# Side chains at the surface of an archaeal longin domain

A phenylalanine stands out from a strand of the target, an archaeal Longin domain-containing protein, amid both oily and polar neighbours. An 83-residue minibinder is modelled against this site. All structures and binding effects here are computed rather than measured.

Target sequence: MLKELEKHLQFVDISNEDMSIFEWKPPRSFKSFLLDLNIVKKNKANDVFFHIDKGNMKIVHIRKNNLIYTIGSDKSVQFQILEALLEKIDEEFHDMYDIEVIFSYGNTTSAIFKAFKQEIERIIEEFPTSDLIKKVDVHCRVCKTILPLYIKKSIMKEALSFPIPIVYNHKGHALVCYIDQDFVVRGVELVNITG

Starting binder sequence: MKITKIKEERKIGEYKLDVFIYILQDGKNFTTAIIIAKVKDGKGVIVSIYFPAKDATKEKAKEIIKEFKKYAEELAIEAYKSN

Computed backbone of the complex, before any changes:
Amino acid sequence: MLKELEKHLQFVDISNEDMSIFEWKPPRSFKSFLLDLNIVKKNKANDVFFHIDKGNMKIVHIRKNNLIYTIGSDKSVQFQILEALLEKIDEEFHDMYDIEVIFSYGNTTSAIFKAFKQEIERIIEEFPTSDLIKKVDVHCRVCKTILPLYIKKSIMKEALSFPIPIVYNHKGHALVCYIDQDFVVRGVELVNITG
Amino acid sequence: MKITKIKEERKIGEYKLDVFIYILQDGKNFTTAIIIAKVKDGKGVIVSIYFPAKDATKEKAKEIIKEFKKYAEELAIEAYKSN
């Protein structure tokens, strides 16, 4: 659900190869990050989003411009929303900081990036009204119900061909939803994850 | 669009795992891979990893699947140990 995203997000991390350079947690969070980010750093593919569904937690990460962006949420937030958030976070982070210049000094201090906390909070607060997401209805034949699929609008720039397969995890099974250039659902297939 | 389903049984140290790999193709290009790892006889922890179409060549997809299969197995074991 786009409403009240802050309640559902668990963390945002921006790292380089050596260390976490920025961390955000919701104001009422009492935990440090639950995920060992060293596993995320093992992924060397650039400019691609990766989705991890651990049941109670969803994690999306991307390596871009020598930084690793990671966002975690509870199970209620769809991957396409998490991707859109990271895209906006990357855009604002580079708008606010000249990363190449900062790292050329060989000094990494958290003080440089502390002001970004306010930008993260603004991004989250404004996201429901940001027009970055298209909502479409898809039918799950296992649950026999109609489900909202949220699709980041920027995906149309990434497509090699149409329809685009979008994976939607729901109640222990995954749907592959095929979306055309006009956001029309062309088909839905079931992936039986539990076998 | 074609979905290829692969099931593997793996032993890593003392852990026995089921690993499921689903490969989605559009013609000669891979569009998405789903890799699921679960420790046998324990609580089911499902780790799914997806990658987008820009790495869709057969050679690139094979490399990514191999790396992320290992990654998914490591995450499944770590999640099992935490429970």
């Amino acid at each position: 659900m786009l409403k009240e995203l802050e309640k559902h997000l668990q963390f945002v991390d921006i790292s380089n190869e050596d260390m976490s350079i920025f961390e955000w947690k919701p104001p009422r969070s009492f935990k440090s990050f639950l995920l060992d980010l060293n596993i995320v750093k093992k992924n060397k593919a650039n400019d691609v989003f990766f989705h991890i569904d651990k049941g109670n937690m969803k994690i999306v990460h991307i390596r871009k411009n020598n930084l690793i962006y990671t966002i975690g949420s509870d199970k209620s937030v769809q991957f396409q929303i998490l991707e859109a958030l990271l895209e906006k976070i990357d855009e604002e982070f580079h708008d606010m900081y000249d990363i190449e210049v900062i790292f050329s000094y060989g000094n990494t201090t958290s003080a440089i990036f502390k002001a970004f906390k306010q930008e993260i909070e603004r991004i989250i607060e404004e996201f429901p009204t940001s027009d970055l997401i298209k909502k479409v209805d898809v039918h799950c034949r296992v649950c026999k119900t109609i489900l909202p699929l949220y699709i980041k609008k920027s995906i149309m720039k990434e497509a090699l061909s149409f329809p685009i397969p979008i994976v939607y995890n729901h109640k222990g099974h995954a749907l592959v939803c095929y979306i055309d250039q006009d956001f029309v659902v062309r088909g839905v297939e079931l992936v039986n994850i539990t076998g | 669009m074609k979905i290829t389903k692969i099931k593997e049984e793996r032993k890593i140290g003392e852990y026995k795992l089921d690993v499921f790999i689903y490969i989605l193709q559009d013609g000669k290009n891979f569009t998405t891979a789903i890799i699921i790892a679960k420790v046998k006889d324990g609580k089911g922890v499902i780790v799914s990893i997806y990658f987008p179409a820009k790495d869709a060549t057969k050679e690139k997809a094979k490399e990514i699947i191999k790396e992320f299969k290992k990654y998914a197995e490591e995450l499944a074991i770590e999640a099992y140990k935490s429970n």

Each trial makes one swap in the binder and is compared with the parent sequence, meaning the best design so far.

## The binder's third strand and the target's tail

Trial 1. Up, down, or flat: predicted binding after p.Ile36Glu?

Result: Flat, so the parent sequence stays. Binder Ile36 rests against target Ile193. Glutamate keeps that contact and also reaches target Thr194, hydrogen bonding to its backbone. The cost of partly burying a charge may cancel the gain.

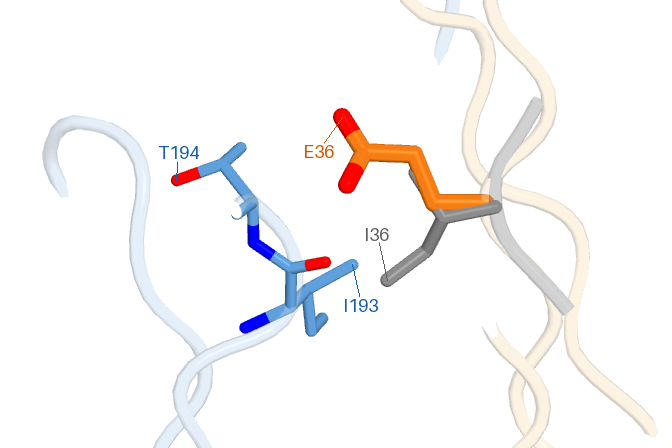
The p.Ile36Glu swap, with the old side chain gray, the new one orange, and target Ile193 and Thr194 blue. Dashes in these pictures mark polar contacts in a single prediction; the description keeps to bonds found in a majority of the models.

## The binder's helix

Trial 2. What is your verdict on p.Tyr71Glu: a help, a hindrance, or neither for predicted binding?

Result: A help, and the swap is carried forward. Binder Tyr71 lies against target Ile39 and Ile52 and hydrogen bonds to target His61. Glutamate gives up the isoleucines but bonds to both Asn43 and His61 of the target, suggesting that satisfying these polar groups matters more here than oily contact.

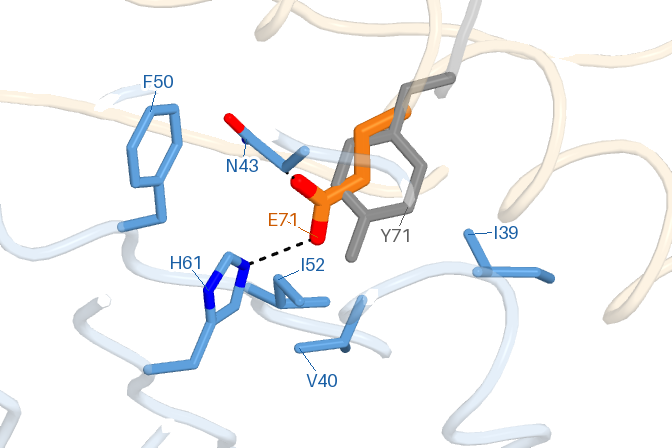
The p.Tyr71Glu swap near target Ile39, Asn43, Ile52 and His61.

Trial 3. Which predicted bin fits p.Leu75Met: stronger binder, weaker binder, or no change?

Result: Much weaker binder, so leucine stays. Both side chains touch target Ile39 and Ile52, but with methionine the binder shifts, and its Met1, Leu24 and Thr31 lose contacts while others form. Branched leucine may seat the helix better than flexible methionine does.

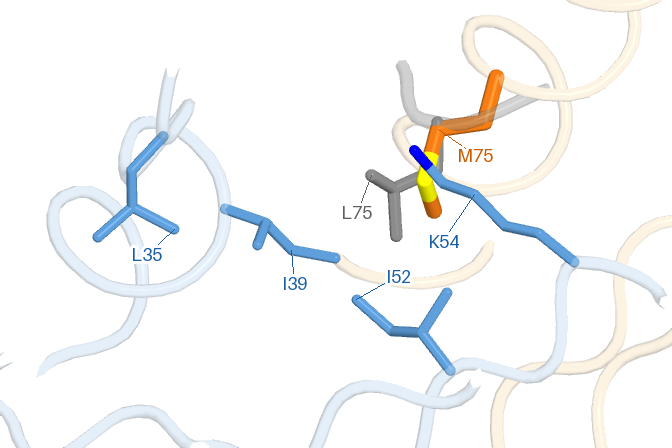
The p.Leu75Met swap beside target Leu35, Ile39 and Ile52.

Trial 4. Is the p.Glu74Gln variant predicted to bind less or more avidly than the parent sequence?

Result: Far less avidly, and it is set aside. Binder Glu74 leans on target Ile39 and forms a salt bridge with target Lys42. Glutamine loses the bridge and only grazes the isoleucine. Since the two side chains are similar in size, the missing charge is the likely cause.

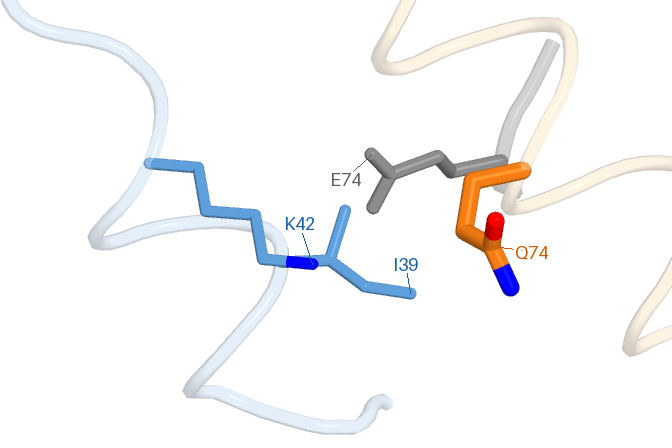
The p.Glu74Gln swap with target Ile39 and Lys42.

## The binder's sheet and the helix beside it

Trial 5. Does the modelled p.Ser48Asp variant hold on to the target more tightly?

Result: Seemingly not; its predicted grip loosens greatly, and serine stays. On the binder's fourth strand, Ser48 pairs backbone to backbone with target His51, makes a further hydrogen bond to it, and touches target Val167. The variant cannot be placed reliably, so its contacts are unknown. A larger, charged group may fit poorly where the strands meet.

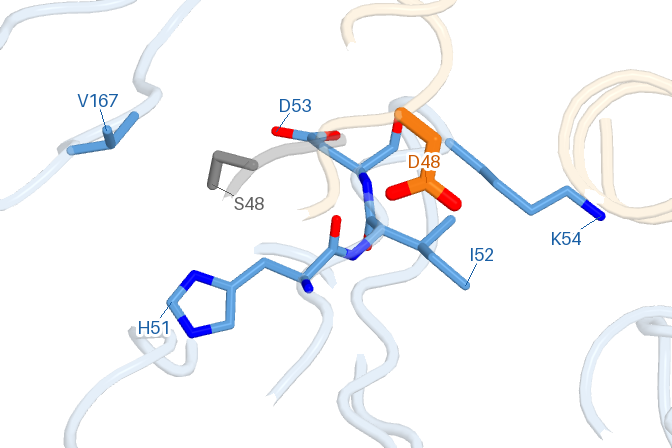
The p.Ser48Asp variant laid onto the earlier design's pose, near target His51, Asp53 and Val167.

Trial 6. Up, down, or flat: predicted binding after p.Glu71Lys?

Result: Down, so glutamate remains. Lysine at this helix position forms a salt bridge with target Asp36 and touches target Ile39, but the hydrogen bonds to target Asn43 and His61 disappear. Its charged amine cannot accept hydrogen bonds, and the new bridge apparently does not compensate.

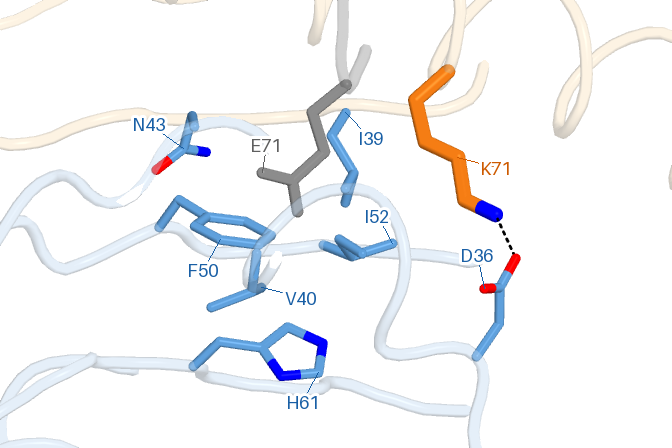
The p.Glu71Lys swap among target Asp36, Ile39, Asn43 and His61.

Trial 7. Your verdict on p.Tyr22Gln, please: a help, a hindrance, or neither for computed binding?

Result: A large hindrance, and tyrosine is kept. On the binder's second strand, Tyr22 covers target Val191 and hydrogen bonds to the backbone of target Asn192. Glutamine scarcely reaches the valine and loses the bond. The ring probably supplies both a broad surface and the reach to place its hydroxyl.

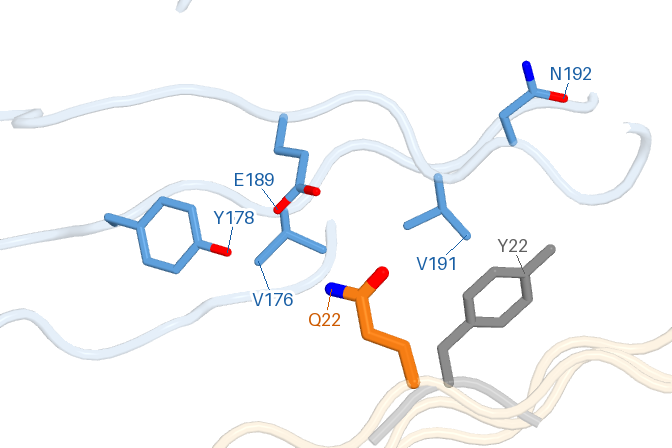
The p.Tyr22Gln swap near target Val191 and Asn192.

Trial 8. Where would you sort p.Thr32Asn by predicted affinity: stronger binder, weaker binder, or no change?

Result: Much stronger binder, and it becomes the parent sequence. Thr32, on the binder's third strand, simply touches target Pro165. Asparagine hydrogen bonds to that proline's backbone and rests against target Val167. An amide donating to a backbone carbonyl plausibly explains the gain, although other contacts change too: binder Ile64 meets target Phe50, for example, while binder Lys54 loses its salt bridge to target Asp47.

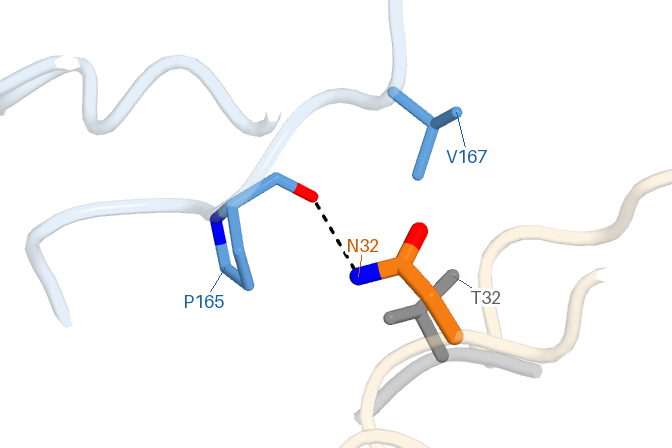
The p.Thr32Asn swap with target Pro165 and Val167.

Trial 9. Would you expect the p.Val47Arg variant to bind less or more avidly than the parent sequence?

Result: Far less avidly, by prediction, so valine stays. Val47, on the binder's fourth strand, touches target Ile52. Arginine keeps that contact and adds a hydrogen bond to target His61, but binder Asn32 and Ala53 lose their bonds to the target's backbone. Accommodating the long, charged side chain may disturb the wider interface.

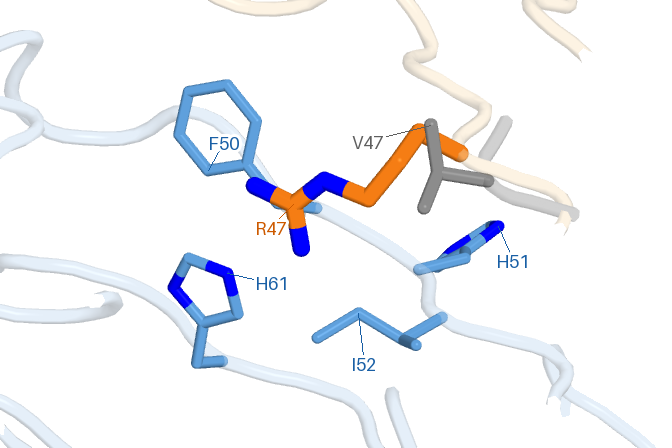
The p.Val47Arg swap beside target Ile52 and His61.

## Around the target's Phe50

Trial 10. Is the p.Ile64Val variant expected to hold the target more tightly?

Result: Seemingly not; its modelled grip loosens, and isoleucine stays. Ile64, on the binder's helix, touches target Phe50. Valine touches Ala45 and Val48 of the target as well, despite being smaller, so the contacts do not explain the decline.

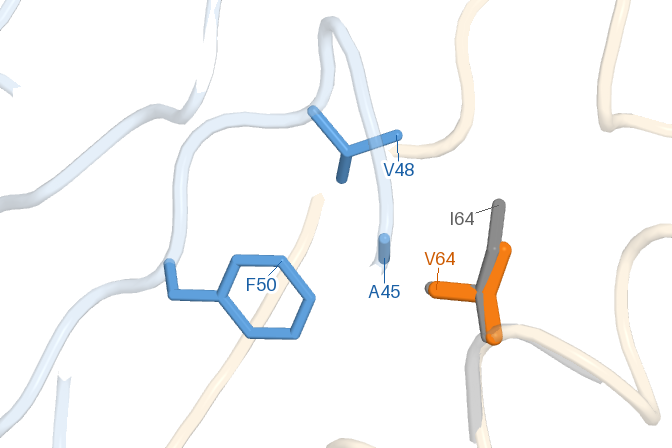
The p.Ile64Val swap near target Ala45, Val48 and Phe50.

Trial 11. Up, down, or flat: computed binding after p.Glu71Tyr?

Result: Far down, and glutamate is retained. The restored tyrosine presses against target Ile39, Val40, Phe50, Ile52 and His61, and still hydrogen bonds to the histidine. However, the bond to target Asn43 goes, as does that between binder Asn32 and target Pro165. Taken with the lysine result, this suggests the position favors a compact acceptor that serves both polar partners.

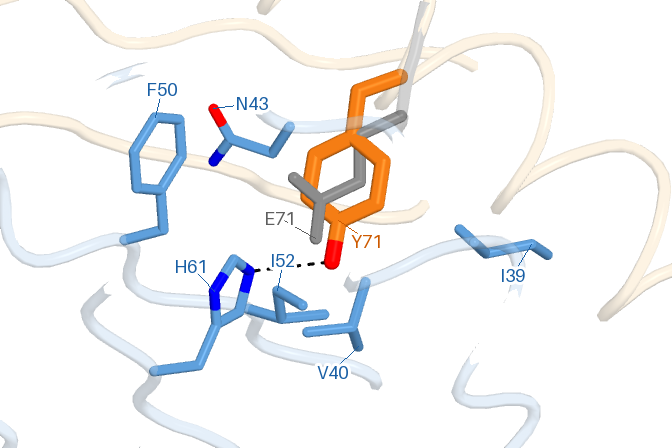
The p.Glu71Tyr swap among target Ile39, Asn43, Phe50 and His61.

Trial 12. How do you judge p.Ile64Leu: a help, a hindrance, or neither for predicted binding?

Result: Neither, really, and the parent sequence stands. Leucine exchanges isoleucine's contact with target Phe50 for one with target Val48. Since an equally large side chain is tolerated and the smaller valine fares worse, hydrophobic volume may matter more here than branching.

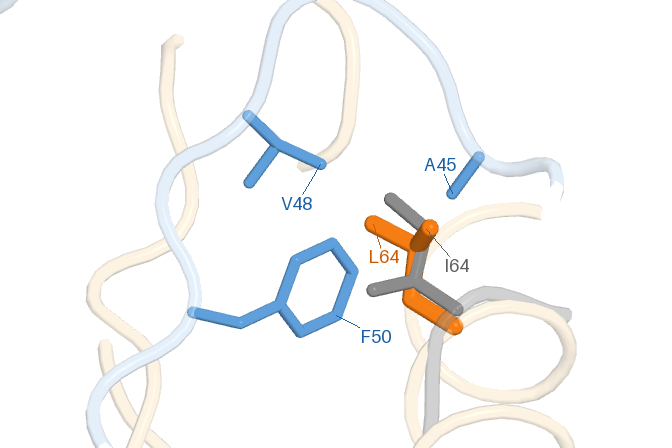
The p.Ile64Leu swap with target Ala45, Val48 and Phe50.

Trial 13. Into which predicted bin does p.Phe68Lys fall: stronger binder, weaker binder, or no change?

Result: Much weaker binder, and it is dropped. Phe68, on the binder's helix, lies against target Phe50. Lysine does too, but the binder moves and its Asn32 loses the hydrogen bond to target Pro165. A charge in these largely oily surroundings may force the rearrangement.

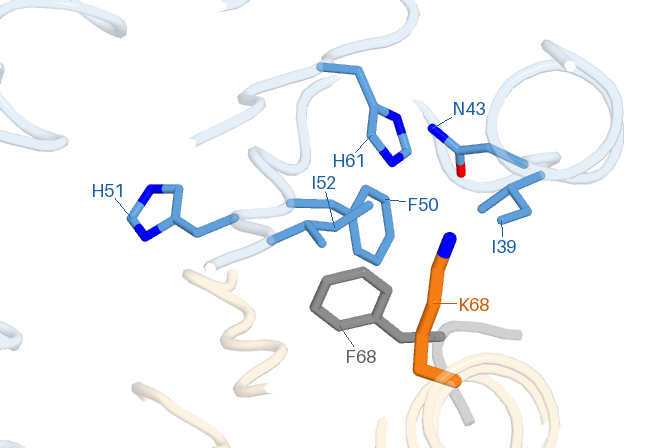
The p.Phe68Lys swap near target Asn43, Phe50 and Ile52.

Trial 14. Can you tell whether the p.Phe68Gly variant is predicted to bind less or more avidly than the parent sequence?

Result: More avidly, and the swap is carried forward. Without the ring that lay against target Phe50, glycine only brushes that residue and target Asn43. Meanwhile binder Glu67 gains a hydrogen bond to the backbone of target Lys44 and a contact with target Ala45, and binder Pro52 meets target Glu158. Binder Val47 and Ile49 lose some packing. Removing bulk without adding lysine's charge may let the helix settle more comfortably.

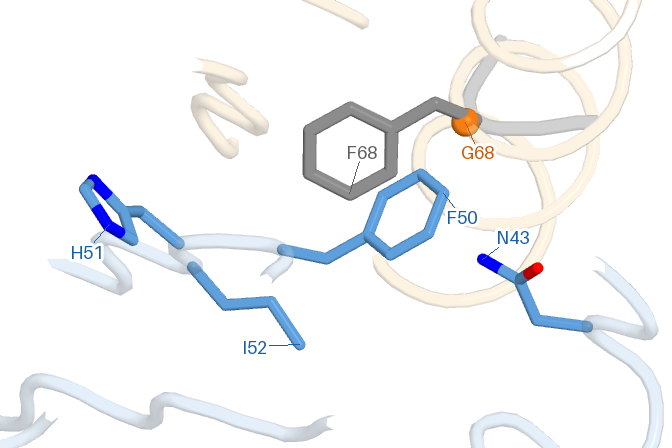
The p.Phe68Gly swap beside target Asn43 and Phe50.

## The ends of the binder's strands

Trial 15. Does the modelled p.Ile46His variant cling to the target more tightly?

Result: Seemingly not; its predicted grip stays similar, and isoleucine remains. At this position on the binder's fourth strand, either residue pairs its backbone with that of target Asp53. That bond needs no particular side chain, which probably explains the tolerance.

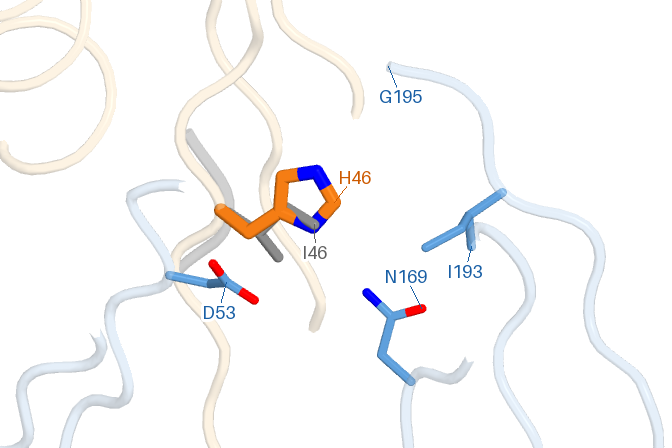
The p.Ile46His swap near target Asp53, Asn169 and Ile193.

Trial 16. Up, down, or flat: expected binding after p.Asn29Met?

Result: Flat, leaving the parent sequence unchanged. Asn29, on the binder's third strand, touches target Leu160, and methionine does the same. An oilier side chain finds no new partner and seems to add little.

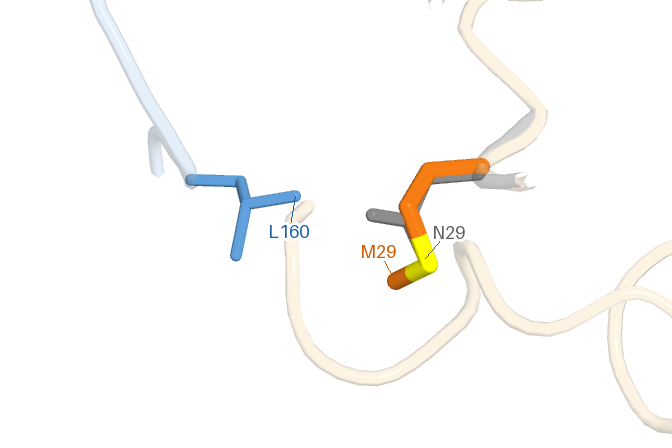
The p.Asn29Met swap with target Leu160.

## The whole interface

The best design overall carries p.Thr32Asn, p.Phe68Gly and p.Tyr71Glu. It is predicted to bind far better than the start, and its interface is modelled with confidence.

Final binder sequence: MKITKIKEERKIGEYKLDVFIYILQDGKNFTNAIIIAKVKDGKGVIVSIYFPAKDATKEKAKEIIKEGKKEAEELAIEAYKSN

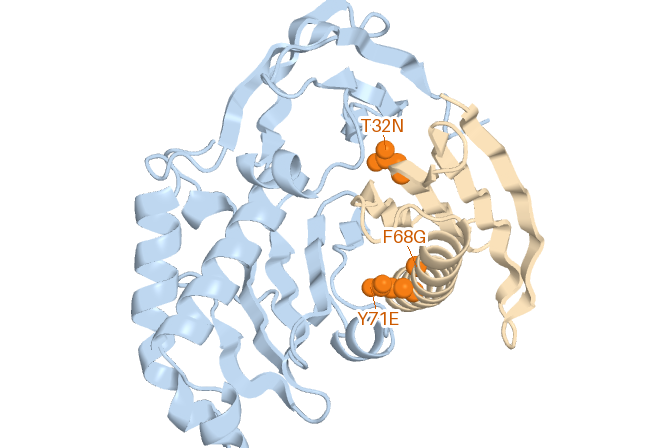
The final complex, with the target pale blue, the binder pale orange, and the side chains that differ from the start as orange spheres.

On the binder's sheet, the predictions favor well-placed hydrogen bonds to the target's backbone. Small, neutral Ser48 pairs with target His51, the amide of Asn32 reaches target Pro165, and aromatic Tyr22 engages the target's tail. On the binder's helix, they favor Glu71 as an acceptor for target Asn43 and His61, negatively charged Glu74 opposite target Lys42, and branched Leu75 against target Ile39 and Ile52. Near target Phe50, they favor isoleucine or leucine at binder position 64 and glycine at 68.

Binder positions 29, 36 and 46 tolerate the swaps tried. The predictions disfavor arginine at 47, aspartate at 48, lysine at 68, and tyrosine or lysine at 71. Extra contacts seem a poor trade when they cost the hydrogen bonds made by binder Asn32 or Glu71.